Editing a minibinder against a bacterial TfoX domain

A protein surface that mixes oily, polar and charged groups poses a chemical problem. A binder must cover the oily parts while replacing the hydrogen bonds that polar groups lose when water is displaced. The target here, a bacterial TfoX N-terminal domain-containing protein, offered such a mixture of methionines, aromatic rings, histidines and lysines to a helical minibinder of 78 residues.

Target sequence: MTGSTDGTYAASLARFEALVASTPGVERKGATMPYTSLHGHMFSFLTKEGTLALRLPAGTREAFLTKYKTRLCEQHGHVMVEYVVVPSAILARPAALRPYFEASVAYVRSLPPKATTRPAKKTAAKKTAAKKTAAKKTAAKKTAAKKTTAKKR

Starting binder: SFYEKVGNFPFEELVKLPKKLIREKSKKLGISEELFEKIIKSIDLEFFRNFLEFSGPPPEEKYEYISRMVDSHISLFQ

This is the structural model for those sequences.
């Protein structure tokens, strides 16, 4: 037996899957990058290095960063807003992590549902500004007639 | 903003990467453009959209940002 099992990707994946399996209403998704989402809002994922990133609301996020002396997640040279890096030692302690994972779940449940597929063309946003998107002005006003623009508004 | 537009990127445009990106990445990897496109189509769309939405400000050039994301995804196949 070795301590490297605790630091390996396989160990991190197993811990993530156990955390998700013990959380009612949440399923682990992702064929290549494991993640969780609710109603289209992703809130956790495991990096290729085995690091758990967890989306938290602002106050809880700051408390987590301070308490565990960690940082916001960065991927591809950019900060992933709202996502904290969960240190591997904390991923190994489900009792410590559980309240934060549950806060993340509650947070994304409080958000308006998102489409899990392509944006509706209605959005209008897409073919149009909803209204007066200047971008439509230069490119293609006939596609603006797609009722677009800011549908996500 | 670029961030908002990328977050709402239509599925059809996600799987239809710029030809320049396809040629450059497939050539660098030593695989056919067809195989490269097959690999990219395996990206989970929900993950990709959410990931782009929360990556912070994208680089000023969309191509370079997408290029790094593609590299990261391909490394997971290897």
């Amino acid at each position: 037996m070795t301590g490297s099992t605790d630091g390996t990707y396989a160990a991190s994946l197993a811990r993530f899957e156990a955390l998700v399996a013990s959380t009612p209403g949440v399923e682990r998704k992702g064929a290549t990058m494991p993640y969780t989402s609710l109603h289209g809002h992703m809130f956790s994922f495991l990096t290729k290095e085995g690091t758990l990133a967890l989306r938290l609301p602002a106050g809880t996020r700051e408390a987590f960063l301070t308490k565990y002396k960690t940082r916001l997640c960065e991927q591809h040279g950019h900060v992933m807003v709202e996502y904290v890096v969960v240190p591997s030692a904390i991923l190994a302690r489900p009792a410590a992590l559980r309240p934060y994972f549950e806060a993340s779940v509650a947070y994304v449940r409080s958000l308006p549902p998102k489409a899990t597929t392509r944006p509706a063309k209605k959005t209008a946003a897409k073919k149009t500004a909803a209204k007066k998107t200047a971008a439509k002005k230069t490119a293609a006003k006939k596609t603006a007639a797609k009722k677009t623009t800011a549908k996500k508004r | 903003s670029f961030y908002e537009k990328v977050g709402n990127f239509p599925f059809e445009e996600l799987v239809k990467l710029p030809k320049k990106l396809i040629r450059e990445k497939s050539k660098k990897l030593g695989i056919s453009e067809e195989l490269f496109e097959k690999i990219i189509k395996s990206i989970d769309l929900e993950f990709f959209r959410n990931f782009l939405e929360f990556s912070g400000p994208p680089p000023e050039e969309k191509y370079e940002y997408i290029s790094r994301m593609v590299d990261s995804h391909i490394s997971l196949f290897q």

All structures and outcomes below were computed, and none was checked by experiment. Each variant was made from, and compared with, the best design so far, called the working design. At first this was the starting binder, which could not be placed reliably on the target.

The first variant changed D to L at position 44, a binder loop residue with no assignable contacts. It was predicted to bind worse. Its placement remained uncertain, so the contacts offered no explanation.

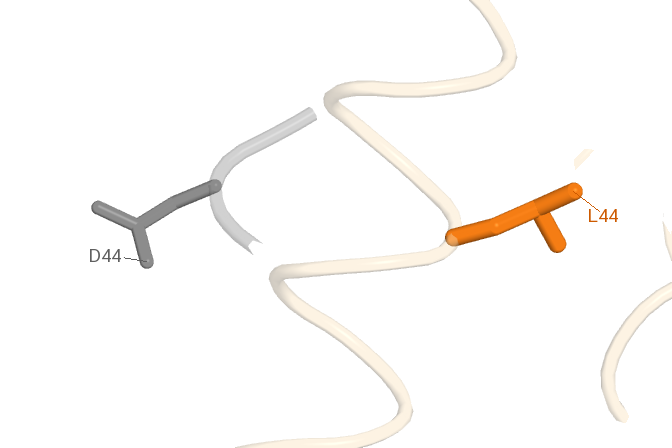
D to L at position 44, with no target residue near enough to draw; close-ups show old side chains in gray, new ones in orange and target residues in blue. Here and below, any dashes link polar atoms that lie close in one sampled model; only those that persist from model to model count as bonds in the text.

Next came E to A at position 12, in the binder's first helix, with E to Q at position 46, in its third. Neither glutamate had a known partner. The pair was predicted to impair binding, again without a dependable pose to show why.

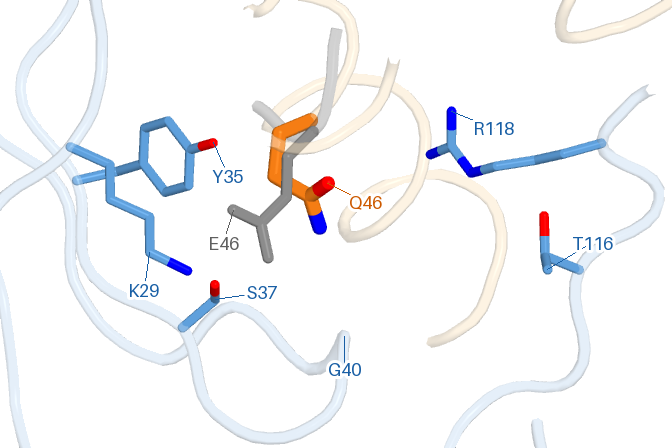
E to Q at position 46, with target residues including K29, Y35 and S37.

Another variant combined E to R at position 46 with E to Y at position 53, both in the third helix and without established contacts. Predicted binding was worse. The binder still had no settled position, and the edits could not be judged separately.

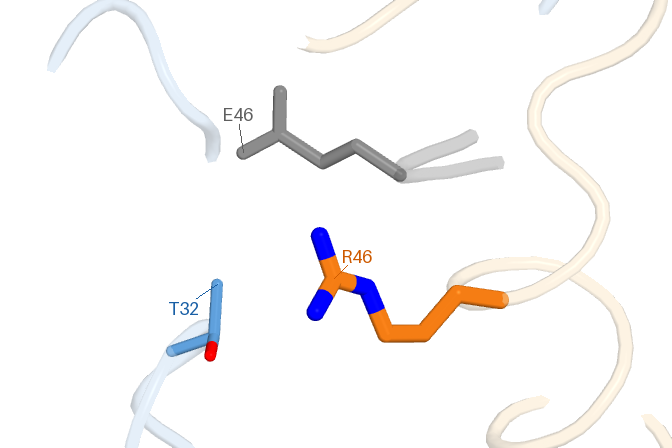
E to R at position 46, with target T32.

In the fourth helix, H to F at position 73 replaced a polar ring, its contacts likewise unknown, with a nonpolar one. This variant was predicted to bind far better and became the working design. An interface could now be described, yet F73 only grazed target T32 and M33, too little to explain the gain. It may have stabilized the binder's own helices or favored this docking arrangement.

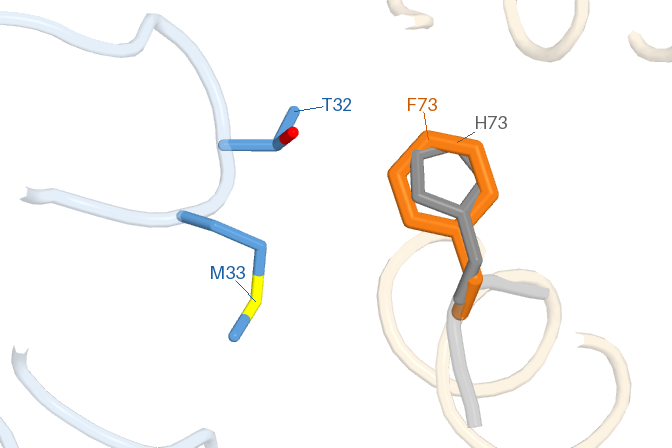
H to F at position 73, with target T32 and M33.

On this background, E to Q at position 46 was tried alone. The glutamate formed a salt bridge with target K29, hydrogen-bonded to Y35 and S37, and lay against the Y35 ring. The edit was predicted to impair binding greatly. Q46 rested only against target T116, and binder N50 lost its hydrogen bond to the target's M42 backbone. Glutamine is nearly the same size but neutral, which suggests that this spot needed the negative charge.

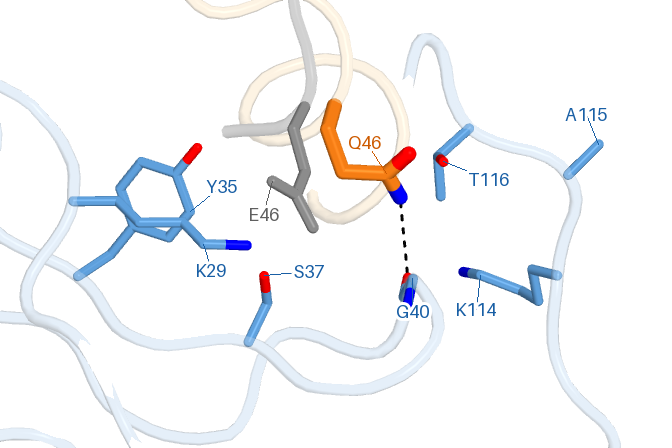
E to Q at position 46, with target residues including K29, Y35, S37 and T116.

The following variant paired F to W at position 47 with R to K at position 49. F47 nestled among target M33, Y35, M42 and F45, while R49 brushed target K114. The variant was predicted to bind far worse and could no longer be placed with confidence. Tryptophan may have been too large for that hydrophobic patch, although the lysine could have contributed.

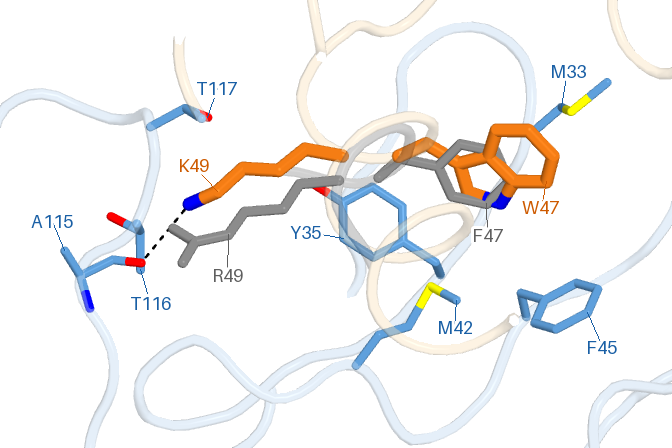
F to W at position 47 and R to K at position 49, with target residues including M33, Y35, M42, F45 and T116.

N to R at position 50 altered a residue that lay against target M42 and hydrogen-bonded to K114 and the backbone of G40 and M42. Predicted binding was much worse. R50 made only glancing contact with target Y35, S37 and M42, and the binder shifted. Its D44 traded target Y35 for hydrogen bonds to the backbone of A31, T32 and M33, and its E46 lost the salt bridge to K29. A long, positive side chain probably did not fit where the compact amide had.

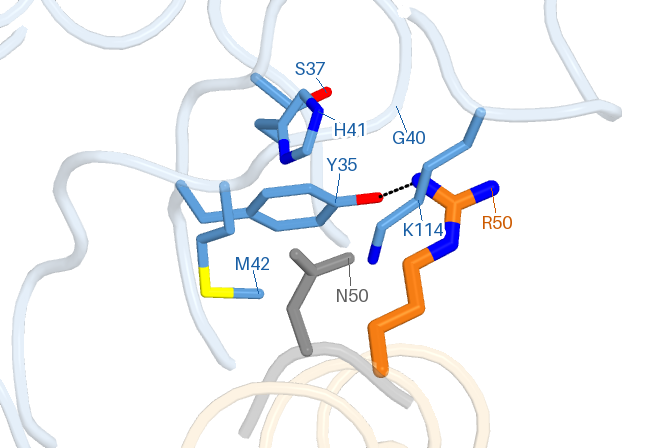
N to R at position 50, with target residues including G40, M42 and K114.

E to A at position 46 was then combined with Y to A at position 65. E46 engaged target K29, Y35 and S37, and Y65, in the fourth helix, leaned on target H76 and H78. Together the edits were predicted to impair binding severely. No reliable pose remained. Alanine could supply neither the charge nor the ring surface, but the two effects could not be separated.

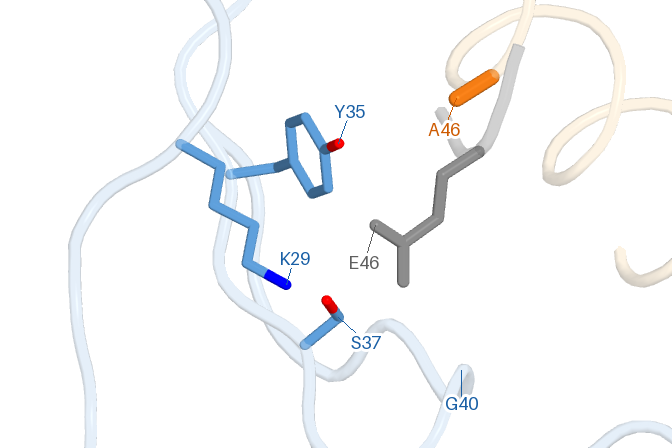
E to A at position 46, with target K29, Y35, S37 and G40.

The next variant carried Y to W at position 65 and L to P at position 76. Y65 touched the same target histidines, and binder L76 sat against target M33 and K48. It was predicted to bind far worse. In a shifted pose, W65 kept both histidines and added a hydrogen bond to the target's H76 backbone, but P76 had no lasting contact. Binder R68 also left target H76, and binder F77 left T32. Proline disrupts helices and was the likelier cause, though neither edit was tested alone.

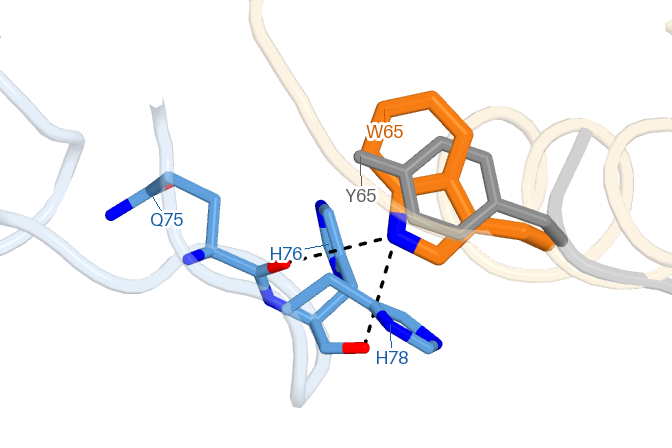
Y to W at position 65, with target Q75, H76 and H78.

E to V at position 53 changed a glutamate that formed a salt bridge with target K114. A large loss in binding was predicted, and the pose became uncertain. Valine cannot pair with lysine and is less suited to helices, so either property may have mattered.

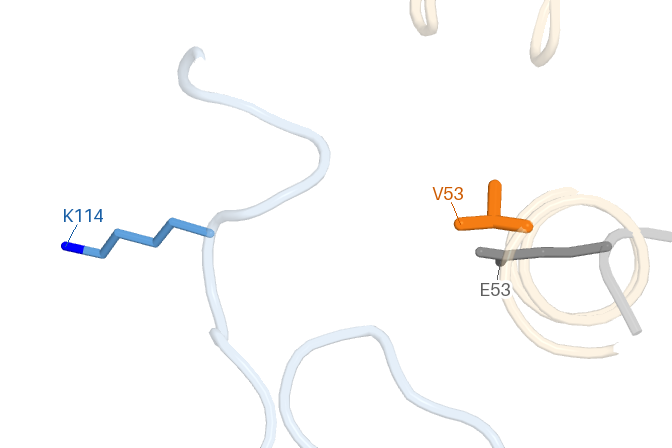
E to V at position 53, with target K114.

In the fourth helix, R to L at position 68 shortened a side chain that lay along target H76. This was predicted to make binding much worse. L68 held no consistent contact with the target, perhaps for lack of reach.

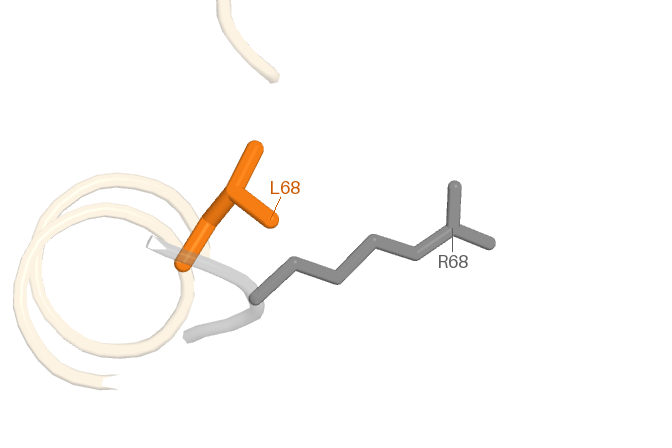
R to L at position 68, with no target residue near enough to draw.

R to F at position 68 put a ring in place of that same arginine beside target H76. The variant was predicted to bind far worse. F68 met target H78 instead, and the binder moved. Its S75 gained contact with target H76, but its F51 and Y65 lost that histidine and its P57 lost H78. Both replacements suggest that hydrophobic bulk could not stand in for arginine's length, flexibility or charge.

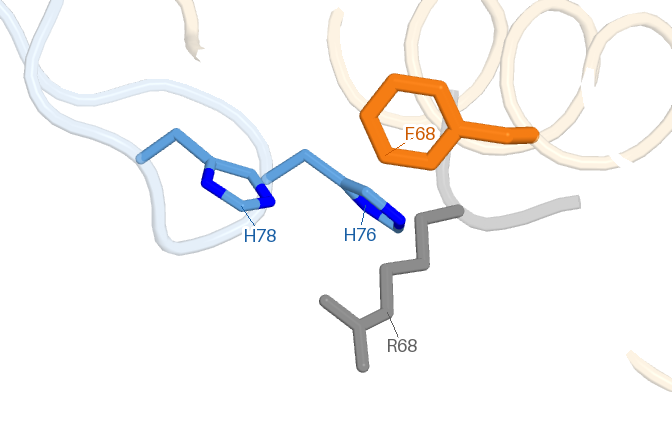
R to F at position 68, with target H76 and H78.

G to S at position 56 lay in the loop after the third helix, where glycine skimmed target H78 and V79. The edit was predicted to improve binding and joined the working design. S56 had no persistent target contact. Binder F54 gained contact with target M80, while N50 lost its hydrogen bonds to G40, M42 and K114. These mixed changes did not clearly explain the gain, though serine may have restrained the loop.

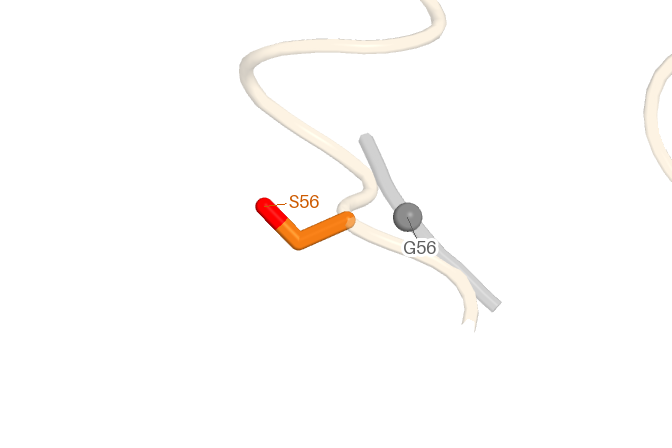
G to S at position 56, with no target residue near enough to draw.

F to M at position 51 came with F to N at position 54, both in the third helix. F51 touched target F45, Q75, H76 and M80. F54 touched target R55, M80, V81 and Y83, and its backbone hydrogen-bonded to that of V81. The variant was predicted to bind better, and both edits were carried forward. M51 retained Q75 and M80, while N54 kept the backbone bond and lay against Y83, now hydrogen-bonding to it. As the pose shifted, binder N50 regained its bonds to the target's G40 and M42 backbone, and binder E61 settled against H78. Smaller side chains may have let the helix seat better, but neither edit could be credited alone.

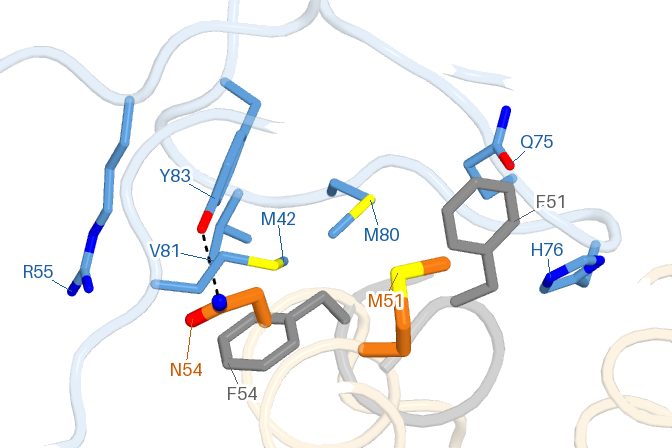
F to M at position 51 and F to N at position 54, with target residues including Q75, M80, V81 and Y83.

S to A at position 72 changed a fourth-helix residue in light contact with target K48 and H76. Predicted binding was about the same, and the working design stood. A72 made the same light contacts, suggesting that the hydroxyl added little.

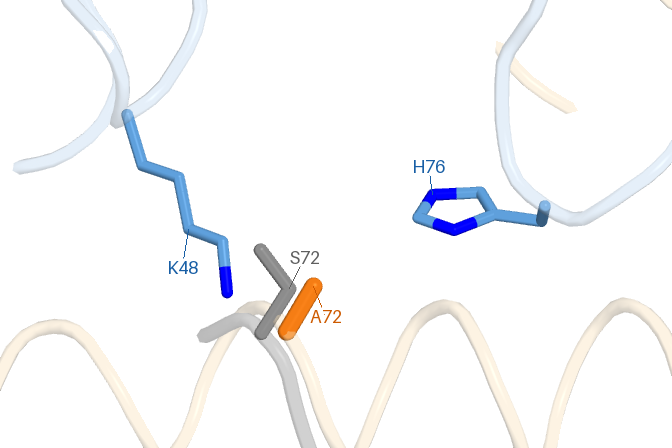
S to A at position 72, with target K48 and H76.

K to V at position 19, in the first helix, was paired with E to Q at position 61, in the fourth. K19 had no regular target partner, whereas E61 touched and hydrogen-bonded to target H78. The pair left predicted binding essentially unchanged and was not kept. Although the pose shifted, Q61 preserved both interactions and V19 stayed out of contact.

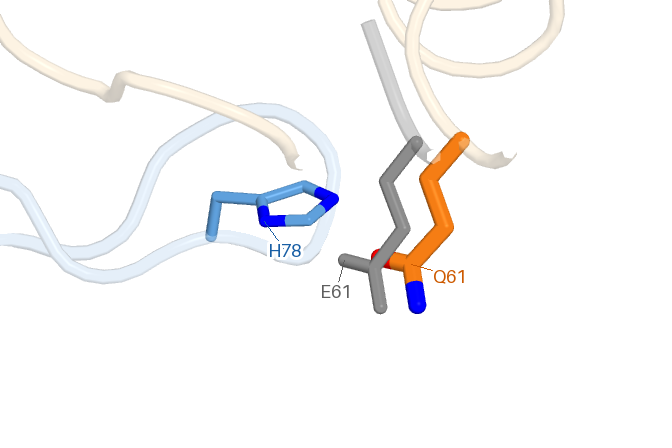
E to Q at position 61, with target H78.

E to Q at position 61 was also made alone, at the same contact with target H78. It was predicted to bind about equally well and was not adopted. Q61 again touched and hydrogen-bonded to the histidine, so this contact apparently needed no charge.

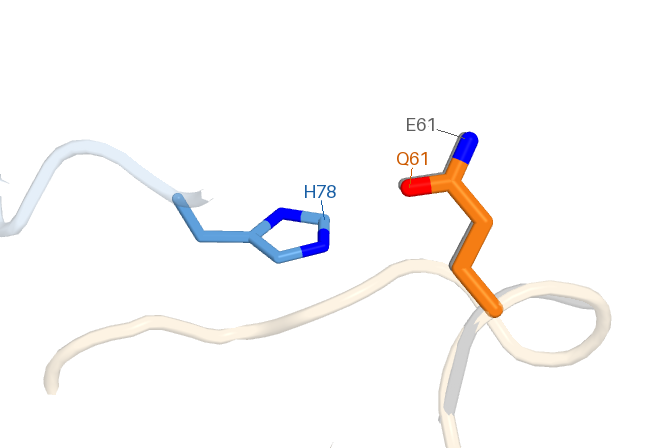
E to Q at position 61 as a single edit, with target H78.

The best design therefore carried F to M at position 51, F to N at position 54, G to S at position 56 and H to F at position 73. It was predicted to bind far better than the start, with a confidently modelled interface.

Final binder: SFYEKVGNFPFEELVKLPKKLIREKSKKLGISEELFEKIIKSIDLEFFRNMLENSSPPPEEKYEYISRMVDSFISLFQ

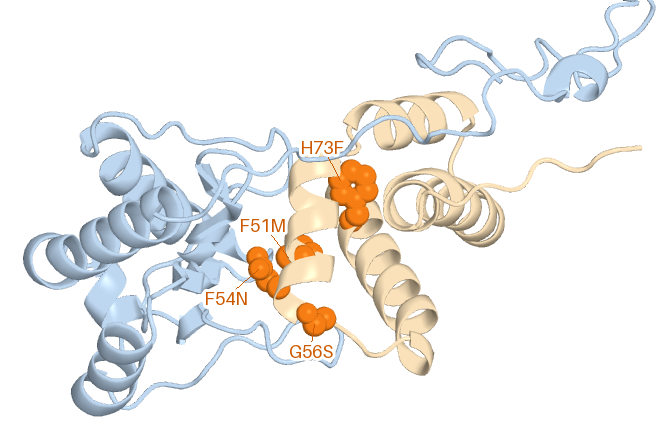
The final complex, with the target in pale blue, the binder in pale orange and side chains that differ from the start as orange spheres.

The predictions favor a binder whose third helix offers acids at positions 46 and 53 to target K29 and K114, a phenylalanine at 47 to the patch of M33, Y35, M42 and F45, and a compact amide at 50 to the backbone of G40 and M42. They prefer M51 and N54 together near target M80 and Y83, along with serine at 56 and phenylalanine at 73, whose benefits seem indirect. In the fourth helix, they favor keeping Y65 and R68 against the target's histidine loop and L76 against M33 and K48, while allowing glutamine at 61 and alanine at 72. They argue against neutralizing 46 or 53, placing arginine at 50 or replacing R68 with leucine or phenylalanine. Tryptophan at 47, alanine at 65 and proline at 76 also look unfavorable, though each was seen only alongside another edit.